Engineer: A cysteine sits among lysines at this site on our target, a cytochrome c domain-containing protein from a Deltaproteobacteria bacterium.

The target sequence is: MRQIFHWPVMGGIGLLIISTTVEMSIAAPVGLALYKKACKKCHGKLGEGKKSKADPSKFKYPPINQLSEENLGKAINKYREMWQRQTFNKTEKKMAKPSGKLSDEDIKALVAFITSKLKKNE

The starting 90-residue minibinder is: QNYEDLSPEQQEAFDEILPKLYDFLDEVRKVDDEDEQERMIREFAREMMPLLGGNVQAGYEFYDFVEDAVLLDFDPDNVESFLVDFLEEN

Predicted structure:
Amino acid sequence: MRQIFHWPVMGGIGLLIISTTVEMSIAAPVGLALYKKACKKCHGKLGEGKKSKADPSKFKYPPINQLSEENLGKAINKYREMWQRQTFNKTEKKMAKPSGKLSDEDIKALVAFITSKLKKNE
Amino acid sequence: QNYEDLSPEQQEAFDEILPKLYDFLDEVRKVDDEDEQERMIREFAREMMPLLGGNVQAGYEFYDFVEDAVLLDFDPDNVESFLVDFLEEN
């Protein structure tokens, strides 16, 4: 007599409520952990960047919380490729090294975290 | 840029700073607390400032350099190469 899933109206509402609450548990924990490990010390807790001590009008490490999902993914992948091919100058090495060990799935998790949780336009 | 391209004064600074920088990097990398690392870098930059001509701006520029070495985990060859570049530029 357990017919919860046979009640389209009630089961649909209950399933929608359950599905809605499950959406609150996105892959953010994986992206957050990667961000803390590889990005946060340079780009800041909120992706806001870090100013130069010598010239506070300039970013030493640029903000990344305004980039689109596509541009952020392309940028990280570009630096990863530079590391893997060893085709970077000293400046580029600063991003190539932390990017170089990231898997495709790591990049996806980072991009999703940054654009969904850190994007400043909210 | 090579060590040999530095002025005699810059070479003297390099020779004194480099071993202290290696020792500092070994110490700071054992610390997990970001605020403590920032204090350590600031204190080290202040300590090295006399070797950089003693001005505050050189101290701030050195702070930025050392922060890179810490956060990006420079290996010894990178530390040497970047210190040469720093002294040539400042």
């Amino acid at each position: 007599m357990r017919q919860i899933f046979h009640w389209p109206v009630m089961g649909g509402i209950g399933l929608l409520i359950i599905s809605t609450t499950v959406e609150m548990s996105i892959a953010a924990p994986v992206g957050l952990a990667l961000y803390k490990k590889a990005c946060k010390k340079c780009h800041g807790k909120l992706g806001e960047g870090k100013k130069s001590k010598a010239d506070p009008s300039k970013f030493k490490y640029p903000p990344i919380n305004q980039l689109s999902e596509e541009n952020l993914g392309k940028a990280i992948n570009k630096y990863r490729e530079m590391w893997q091919r060893q085709t970077f100058n000293k400046t580029e090495k600063k991003m190539a090294k932390p990017s170089g060990k990231l898997s495709d799935e790591d990049i996806k998790a980072l991009v999703a975290f940054i654009t969904s949780k850190l994007k400043k336009n909210e | 840029q090579n060590y040999e391209d530095l002025s005699p004064e810059q070479q003297e600074a390099f020779d004194e700073i480099l071993p202290k920088l290696y020792d500092f990097l070994d110490e700071v990398r054992k610390v997990d607390d970001e605020d403590e690392q920032e204090r350590m870098i600031r204190e080290f930059a202040r300590e090295m400032m006399p070797l950089l001509g003693g001005n505050v701006q050189a101290g701030y520029e050195f702070y930025d350099f050392v922060e890179d070495a810490v956060l990006l985990d420079f290996d010894p060859d990178n530390v040497e190469s970047f210190l040469v570049d720093f002294l040539e530029e400042n």

Analyst: The structures and outcomes here are computed, not measured, and real binding may differ. Binder helix 3 supplies most of the interface, flanked by helices 2 and 4. Mutated residues are always the binder's, and the partners they touch are the target's. Each mutant is built on, and compared with, the best design so far.

Engineer: Arg42 in helix 2 has no stable partner, while Phe82 in helix 4 rests against Lys90. Is Arg42 to Asp with Phe82 to Asn predicted to strengthen or weaken binding?

Analyst: It is predicted to strengthen it, so both mutations carry forward. Asp42 forms a salt bridge with Lys53, and Asn82 hydrogen-bonds to Lys90. Swapping positive for negative charge near a lysine plausibly helps, though neither mutation is isolated.

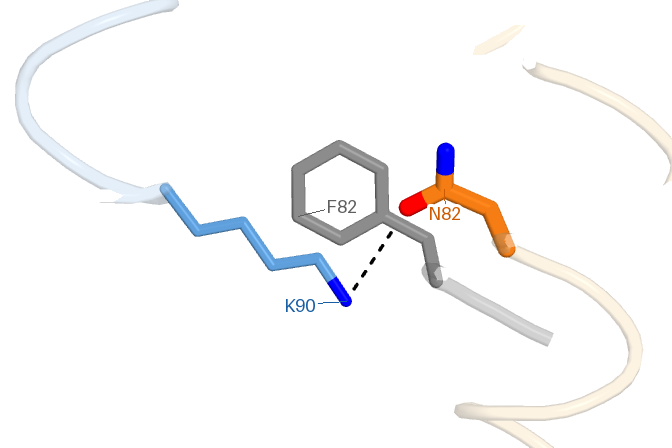
Phe82 to Asn beside target Lys90, with the old side chain gray, the new one orange and target residues blue. Each close-up shows one of several predicted models, with close polar atoms joined by dashes; the description keeps to bonds found in a majority of the models.

Engineer: In helix 3, Glu67 forms salt bridges with Lys50 and Lys60. Asp68 bridges Lys60 and Lys94 and hydrogen-bonds to Tyr61. How does mutating both to Trp alter recognition?

Analyst: Predicted recognition worsens greatly, and the binder cannot be placed reliably. Bulky neutral rings probably cannot replace acids among these lysines.

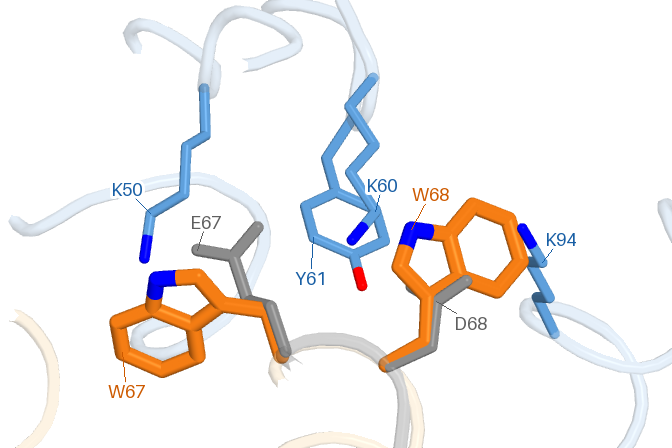
Glu67 to Trp and Asp68 to Trp, overlaid on the earlier pose, with target Lys50, Lys60, Tyr61 and Lys94.

Engineer: Also in helix 3, Tyr60 lies against Lys53 and Ala54, and Leu71 against Lys41, Cys42 and Tyr61. Does Tyr60 to Thr with Leu71 to Ile count as stronger, weaker or unchanged?

Analyst: Much weaker, by prediction. Thr60 keeps both partners, while Ile71 trades Tyr61 for Lys50. Binder Glu67 gains packing against Lys50, and binder Gln57 loses its hydrogen bond to Ala54. Both replacements are beta-branched, which may suit the helix poorly.

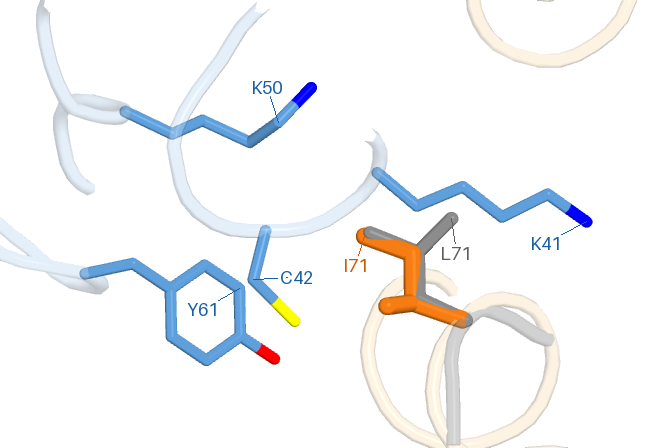
Leu71 to Ile, with target Lys41, Cys42, Lys50 and Tyr61.

Engineer: Gln57 in helix 3 hydrogen-bonds to the Ala54 backbone, and Asn82 to Lys90. Should Gln57 to Ile with Asn82 to Glu strengthen or weaken binding?

Analyst: It is expected to weaken it. Glu82 gains a salt bridge with Lys90, but Ile57 makes no lasting contact. Losing the backbone bond may outweigh the new charge pair.

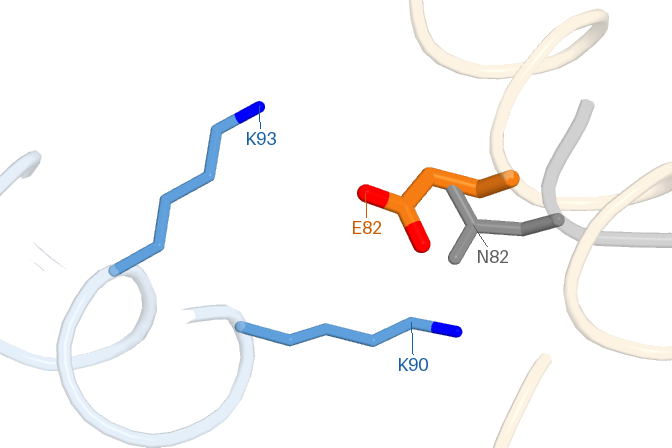
Asn82 to Glu, with target Lys90 and Lys93.

Engineer: Asp64 in helix 3 nestles into a target loop, hydrogen-bonding to Ser52, the backbone of Lys53 and Ala54, and, through its own backbone, Lys60. Asp68 holds Lys60, Tyr61 and Lys94. How does Asp64 to Thr with Asp68 to Glu affect recognition?

Analyst: Modelled recognition worsens sharply, leaving no trustworthy pose. Thr probably cannot reproduce that network, and Glu may be too long despite keeping the charge.

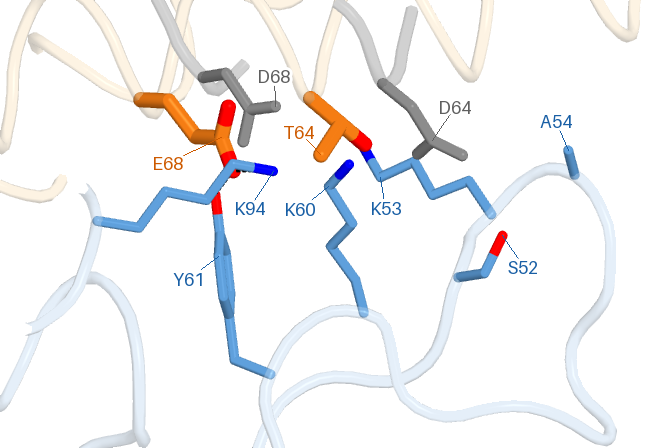
Asp64 to Thr and Asp68 to Glu, with target Ser52, Lys53, Ala54, Lys60, Tyr61 and Lys94.

Engineer: Glu34 in helix 2 grazes Lys40 and Lys41, and Tyr63 in helix 3 leans on Lys53. Where does Glu34 to Asp with Tyr63 to Asp fall: stronger, weaker or unchanged?

Analyst: A weaker predicted binder. Yet Asp34 forms a salt bridge with Lys41, Asp63 with Lys53, and binder Asp64 with Lys60. Those gains don't explain the result, though aromatic packing along Lys53 may be worth more.

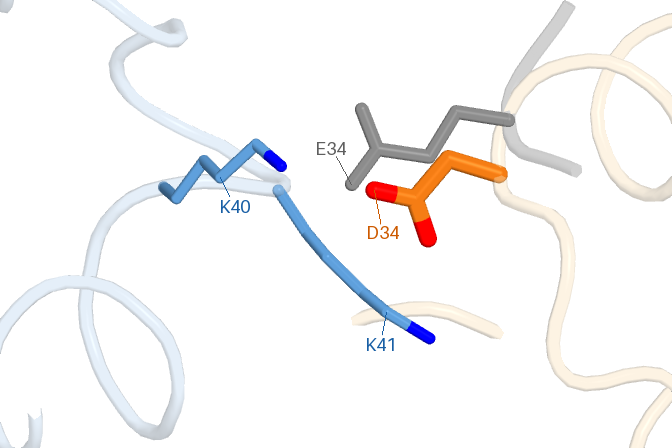
Glu34 to Asp, with target Lys40 and Lys41.

Engineer: Take Tyr63 to Trp, beside Lys53, with Leu71 to Gln, where Leu touches Lys41, Cys42 and Tyr61. Is binding predicted to strengthen or weaken?

Analyst: It is predicted to weaken. Trp63 still meets Lys53 and binder Glu67 adds packing against Lys50, but Gln71 retains only Lys41. A polar amide may suit this patch less than a hydrophobic side chain.

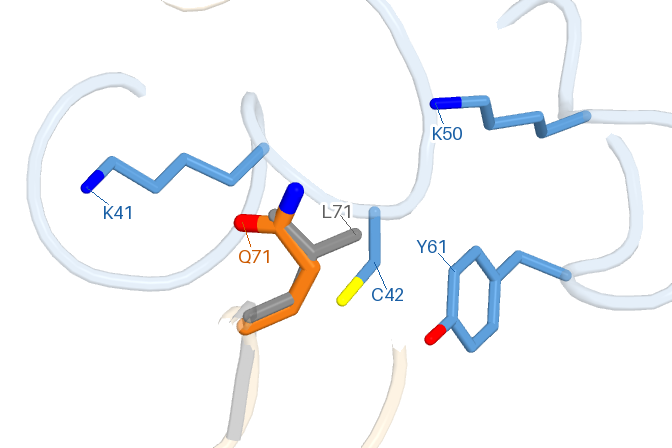
Leu71 to Gln, with target Lys41, Cys42, Lys50 and Tyr61.

Engineer: Gln57 to Ala and Asn82 to Phe replace the amides bonded to Ala54 and Lys90. What happens to recognition?

Analyst: It worsens in the prediction. Ala57 has no settled partner, and Phe82 rests against Lys90 again. Neither side chain can hydrogen-bond, which is the likely cost.

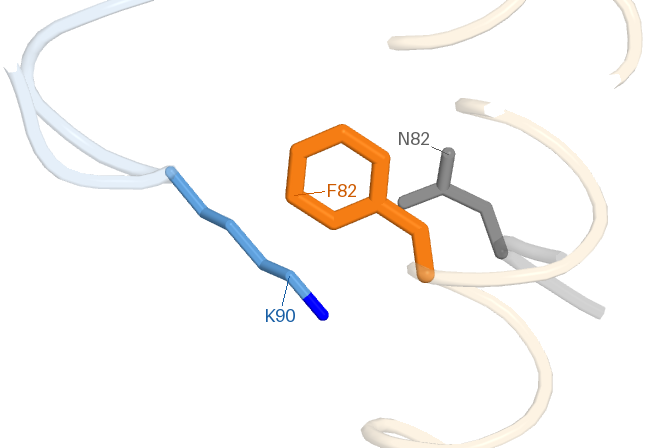
Asn82 to Phe, with target Lys90.

Engineer: Gln57 and Asp64 both bond to the backbone of the target loop carrying Ala54. Is Gln57 to Asn with Asp64 to Leu stronger, weaker or unchanged?

Analyst: Far weaker, as computed, with no dependable placement. Leu's side chain cannot accept the loop's hydrogen bonds, and the shorter Asn may not reach.

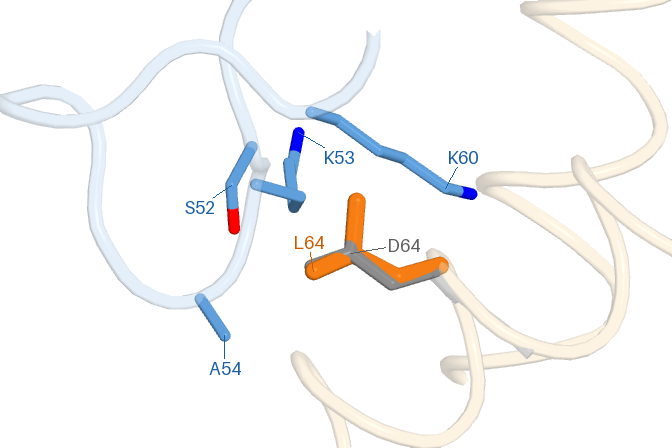
Asp64 to Leu, overlaid on the earlier pose, with target Ser52, Lys53, Ala54 and Lys60.

Engineer: Glu34 only brushes Lys40 and Lys41, while Leu71 covers Lys41, Cys42 and Tyr61. Should Glu34 to Lys with Leu71 to Val strengthen or weaken binding?

Analyst: The prediction is weaker binding. Binder Lys34 hydrogen-bonds to the Lys41 backbone, and Val71 keeps only Lys41 and Cys42. Positive charge near lysines or beta-branching in the helix could be responsible.

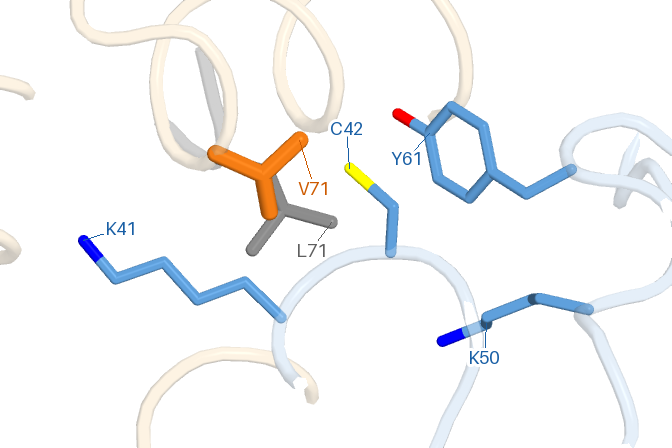
Leu71 to Val, with target Lys41, Cys42, Lys50 and Tyr61.

Engineer: Tyr60 and Asp64 both touch Lys53 and Ala54, and Asp64 also holds Ser52 and Lys60. How does Tyr60 to Phe with Asp64 to Ser change recognition?

Analyst: Predicted recognition is far worse. Phe60 keeps its packing, but Ser64 bonds only to Lys60, and binder Glu61 loses Ala54. The vanished loop network is the likeliest cause.

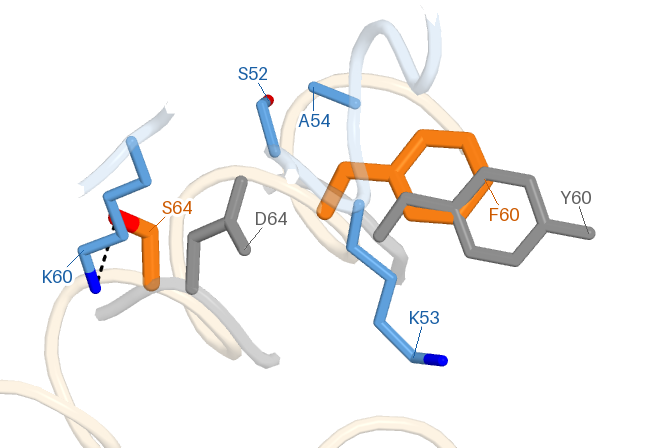
Asp64 to Ser and Tyr60 to Phe, with target Ser52, Lys53, Ala54 and Lys60.

Engineer: Consider Tyr60 to Asn, at Lys53 and Ala54, with Leu71 to Phe, at Lys41, Cys42 and Tyr61. Stronger, weaker or unchanged?

Analyst: Predicted binding is about unchanged, so the best design so far stays. Asn60 keeps both partners, Phe71 touches only Lys41, and binder Glu34 settles against Lys41 too. A large hydrophobic residue at 71 may serve without all of Leu's contacts, though the mutations could offset each other.

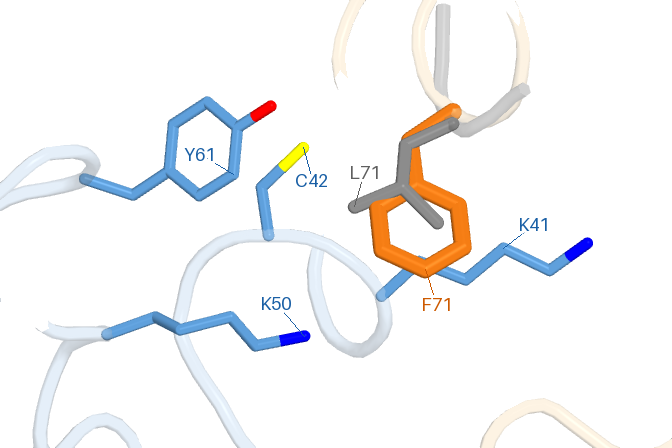
Leu71 to Phe, with target Lys41, Cys42, Lys50 and Tyr61.

Engineer: Glu67 pairs with Lys50 and Lys60, and Leu72 in helix 3 lies against Lys94. Does Glu67 to Asp with Leu72 to Tyr strengthen or weaken predicted binding?

Analyst: It is predicted to weaken it greatly. Asp67 keeps both salt bridges, while Tyr72 contacts Lys94 and hydrogen-bonds to its backbone. The contacts don't explain this loss.

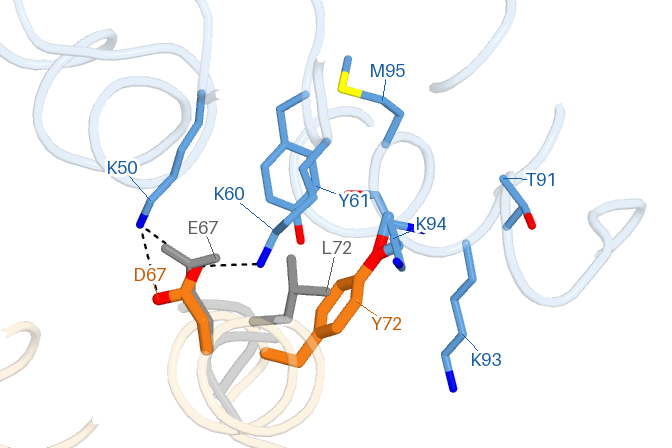
Leu72 to Tyr and Glu67 to Asp, with target residues including Lys50, Lys60, Tyr61 and Lys94.

Engineer: Glu34 lightly touches Lys40 and Lys41, and Asn82 hydrogen-bonds to Lys90. How does Glu34 to Pro with Asn82 to Phe alter recognition?

Analyst: Computed recognition worsens. Pro34 makes no lasting contact, and Phe82 trades the Lys90 hydrogen bond for packing. Either loss could matter.

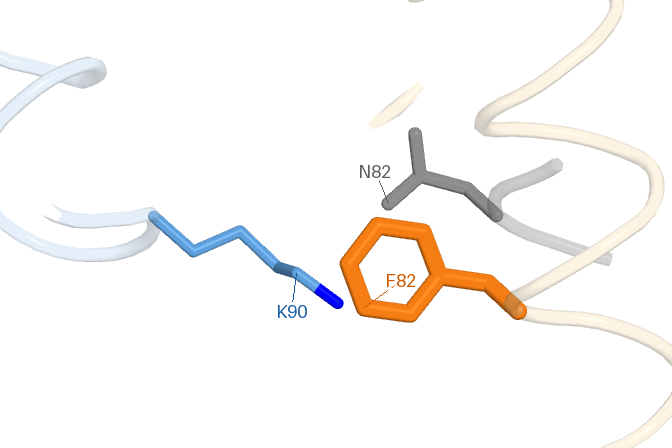
Asn82 to Phe, with target Lys90.

Engineer: Glu61 in helix 3 touches Ala54, and Glu67 bridges Lys50 and Lys60. Is Glu61 to Met with Glu67 to Tyr stronger, weaker or unchanged?

Analyst: A far weaker predicted binder. Met61 hardly reaches Ala54. Tyr67 lies against target Lys50 and Tyr61 and bonds to the Lys41 backbone, while binder Glu34 gains packing with Lys40 and Lys41. That probably cannot repay the lost salt bridges.

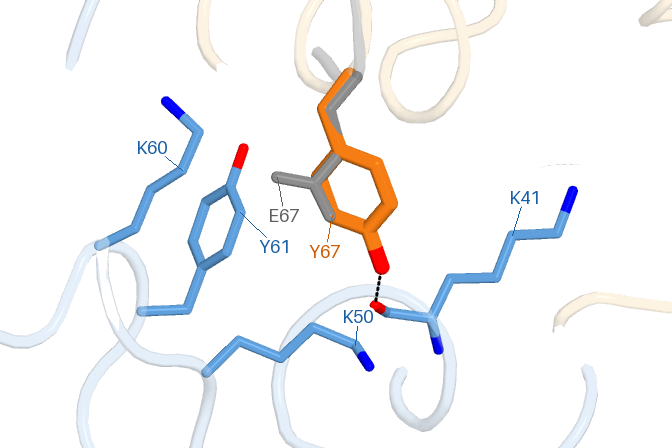
Glu67 to Tyr, with target Lys41, Lys50, Lys60 and Tyr61.

Engineer: Gly59 in helix 3 has no consistent partner, and Asn78 in helix 4 skims Lys93. Is Gly59 to Ala with Asn78 to Asp expected to strengthen or weaken binding?

Analyst: It is predicted to strengthen binding, and both mutations are kept. Asp78 forms a salt bridge with Lys93, while binder Asp73 and Ser81 regain hydrogen bonds to Lys97 and Lys90. Ala59 has no steady partner but may stabilise the helix, so either mutation could contribute.

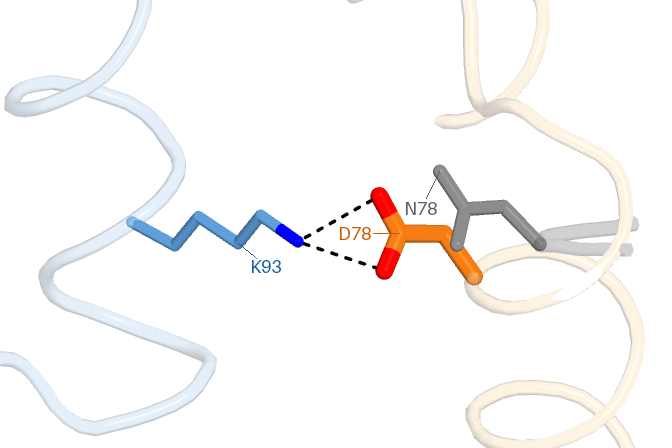
Asn78 to Asp, with target Lys93.

Engineer: Which design is best overall?

Analyst: The one combining Arg42 to Asp, Gly59 to Ala, Asn78 to Asp and Phe82 to Asn. It is predicted to be far better than the start, with a confidently modelled interface.

Its sequence is: QNYEDLSPEQQEAFDEILPKLYDFLDEVRKVDDEDEQERMIDEFAREMMPLLGGNVQAAYEFYDFVEDAVLLDFDPDDVESNLVDFLEEN

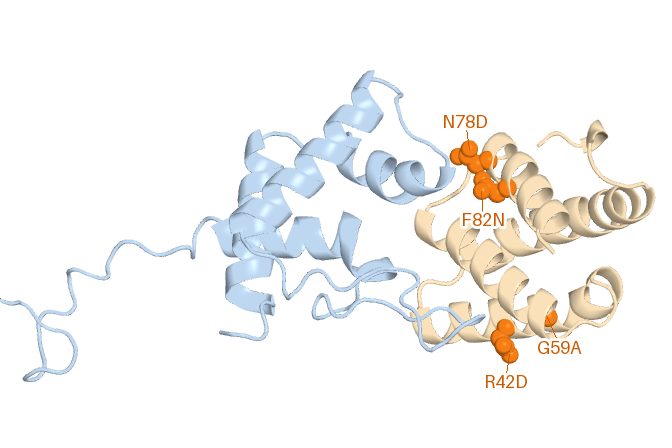
The final complex, with the target pale blue, the binder pale orange and side chains differing from the start as orange spheres.

Engineer: What does this target want from a binder?

Analyst: The predictions favor precisely placed acids facing its lysines, though paired mutations leave individual roles inferred. Binder helix 3 carries the interface: Asp64 and Gln57 bond to the loop backbone, Glu67 and Asp68 bridge lysines, and Tyr63, Leu71 and Leu72 supply packing. Binder acids at 38, 42, 78 and 85 extend the charge pairing. The predictions disfavor replacing Asp64, resizing or neutralising the central acids, putting polar or beta-branched residues at 71, and sacrificing backbone bonds or aromatic packing for another salt bridge.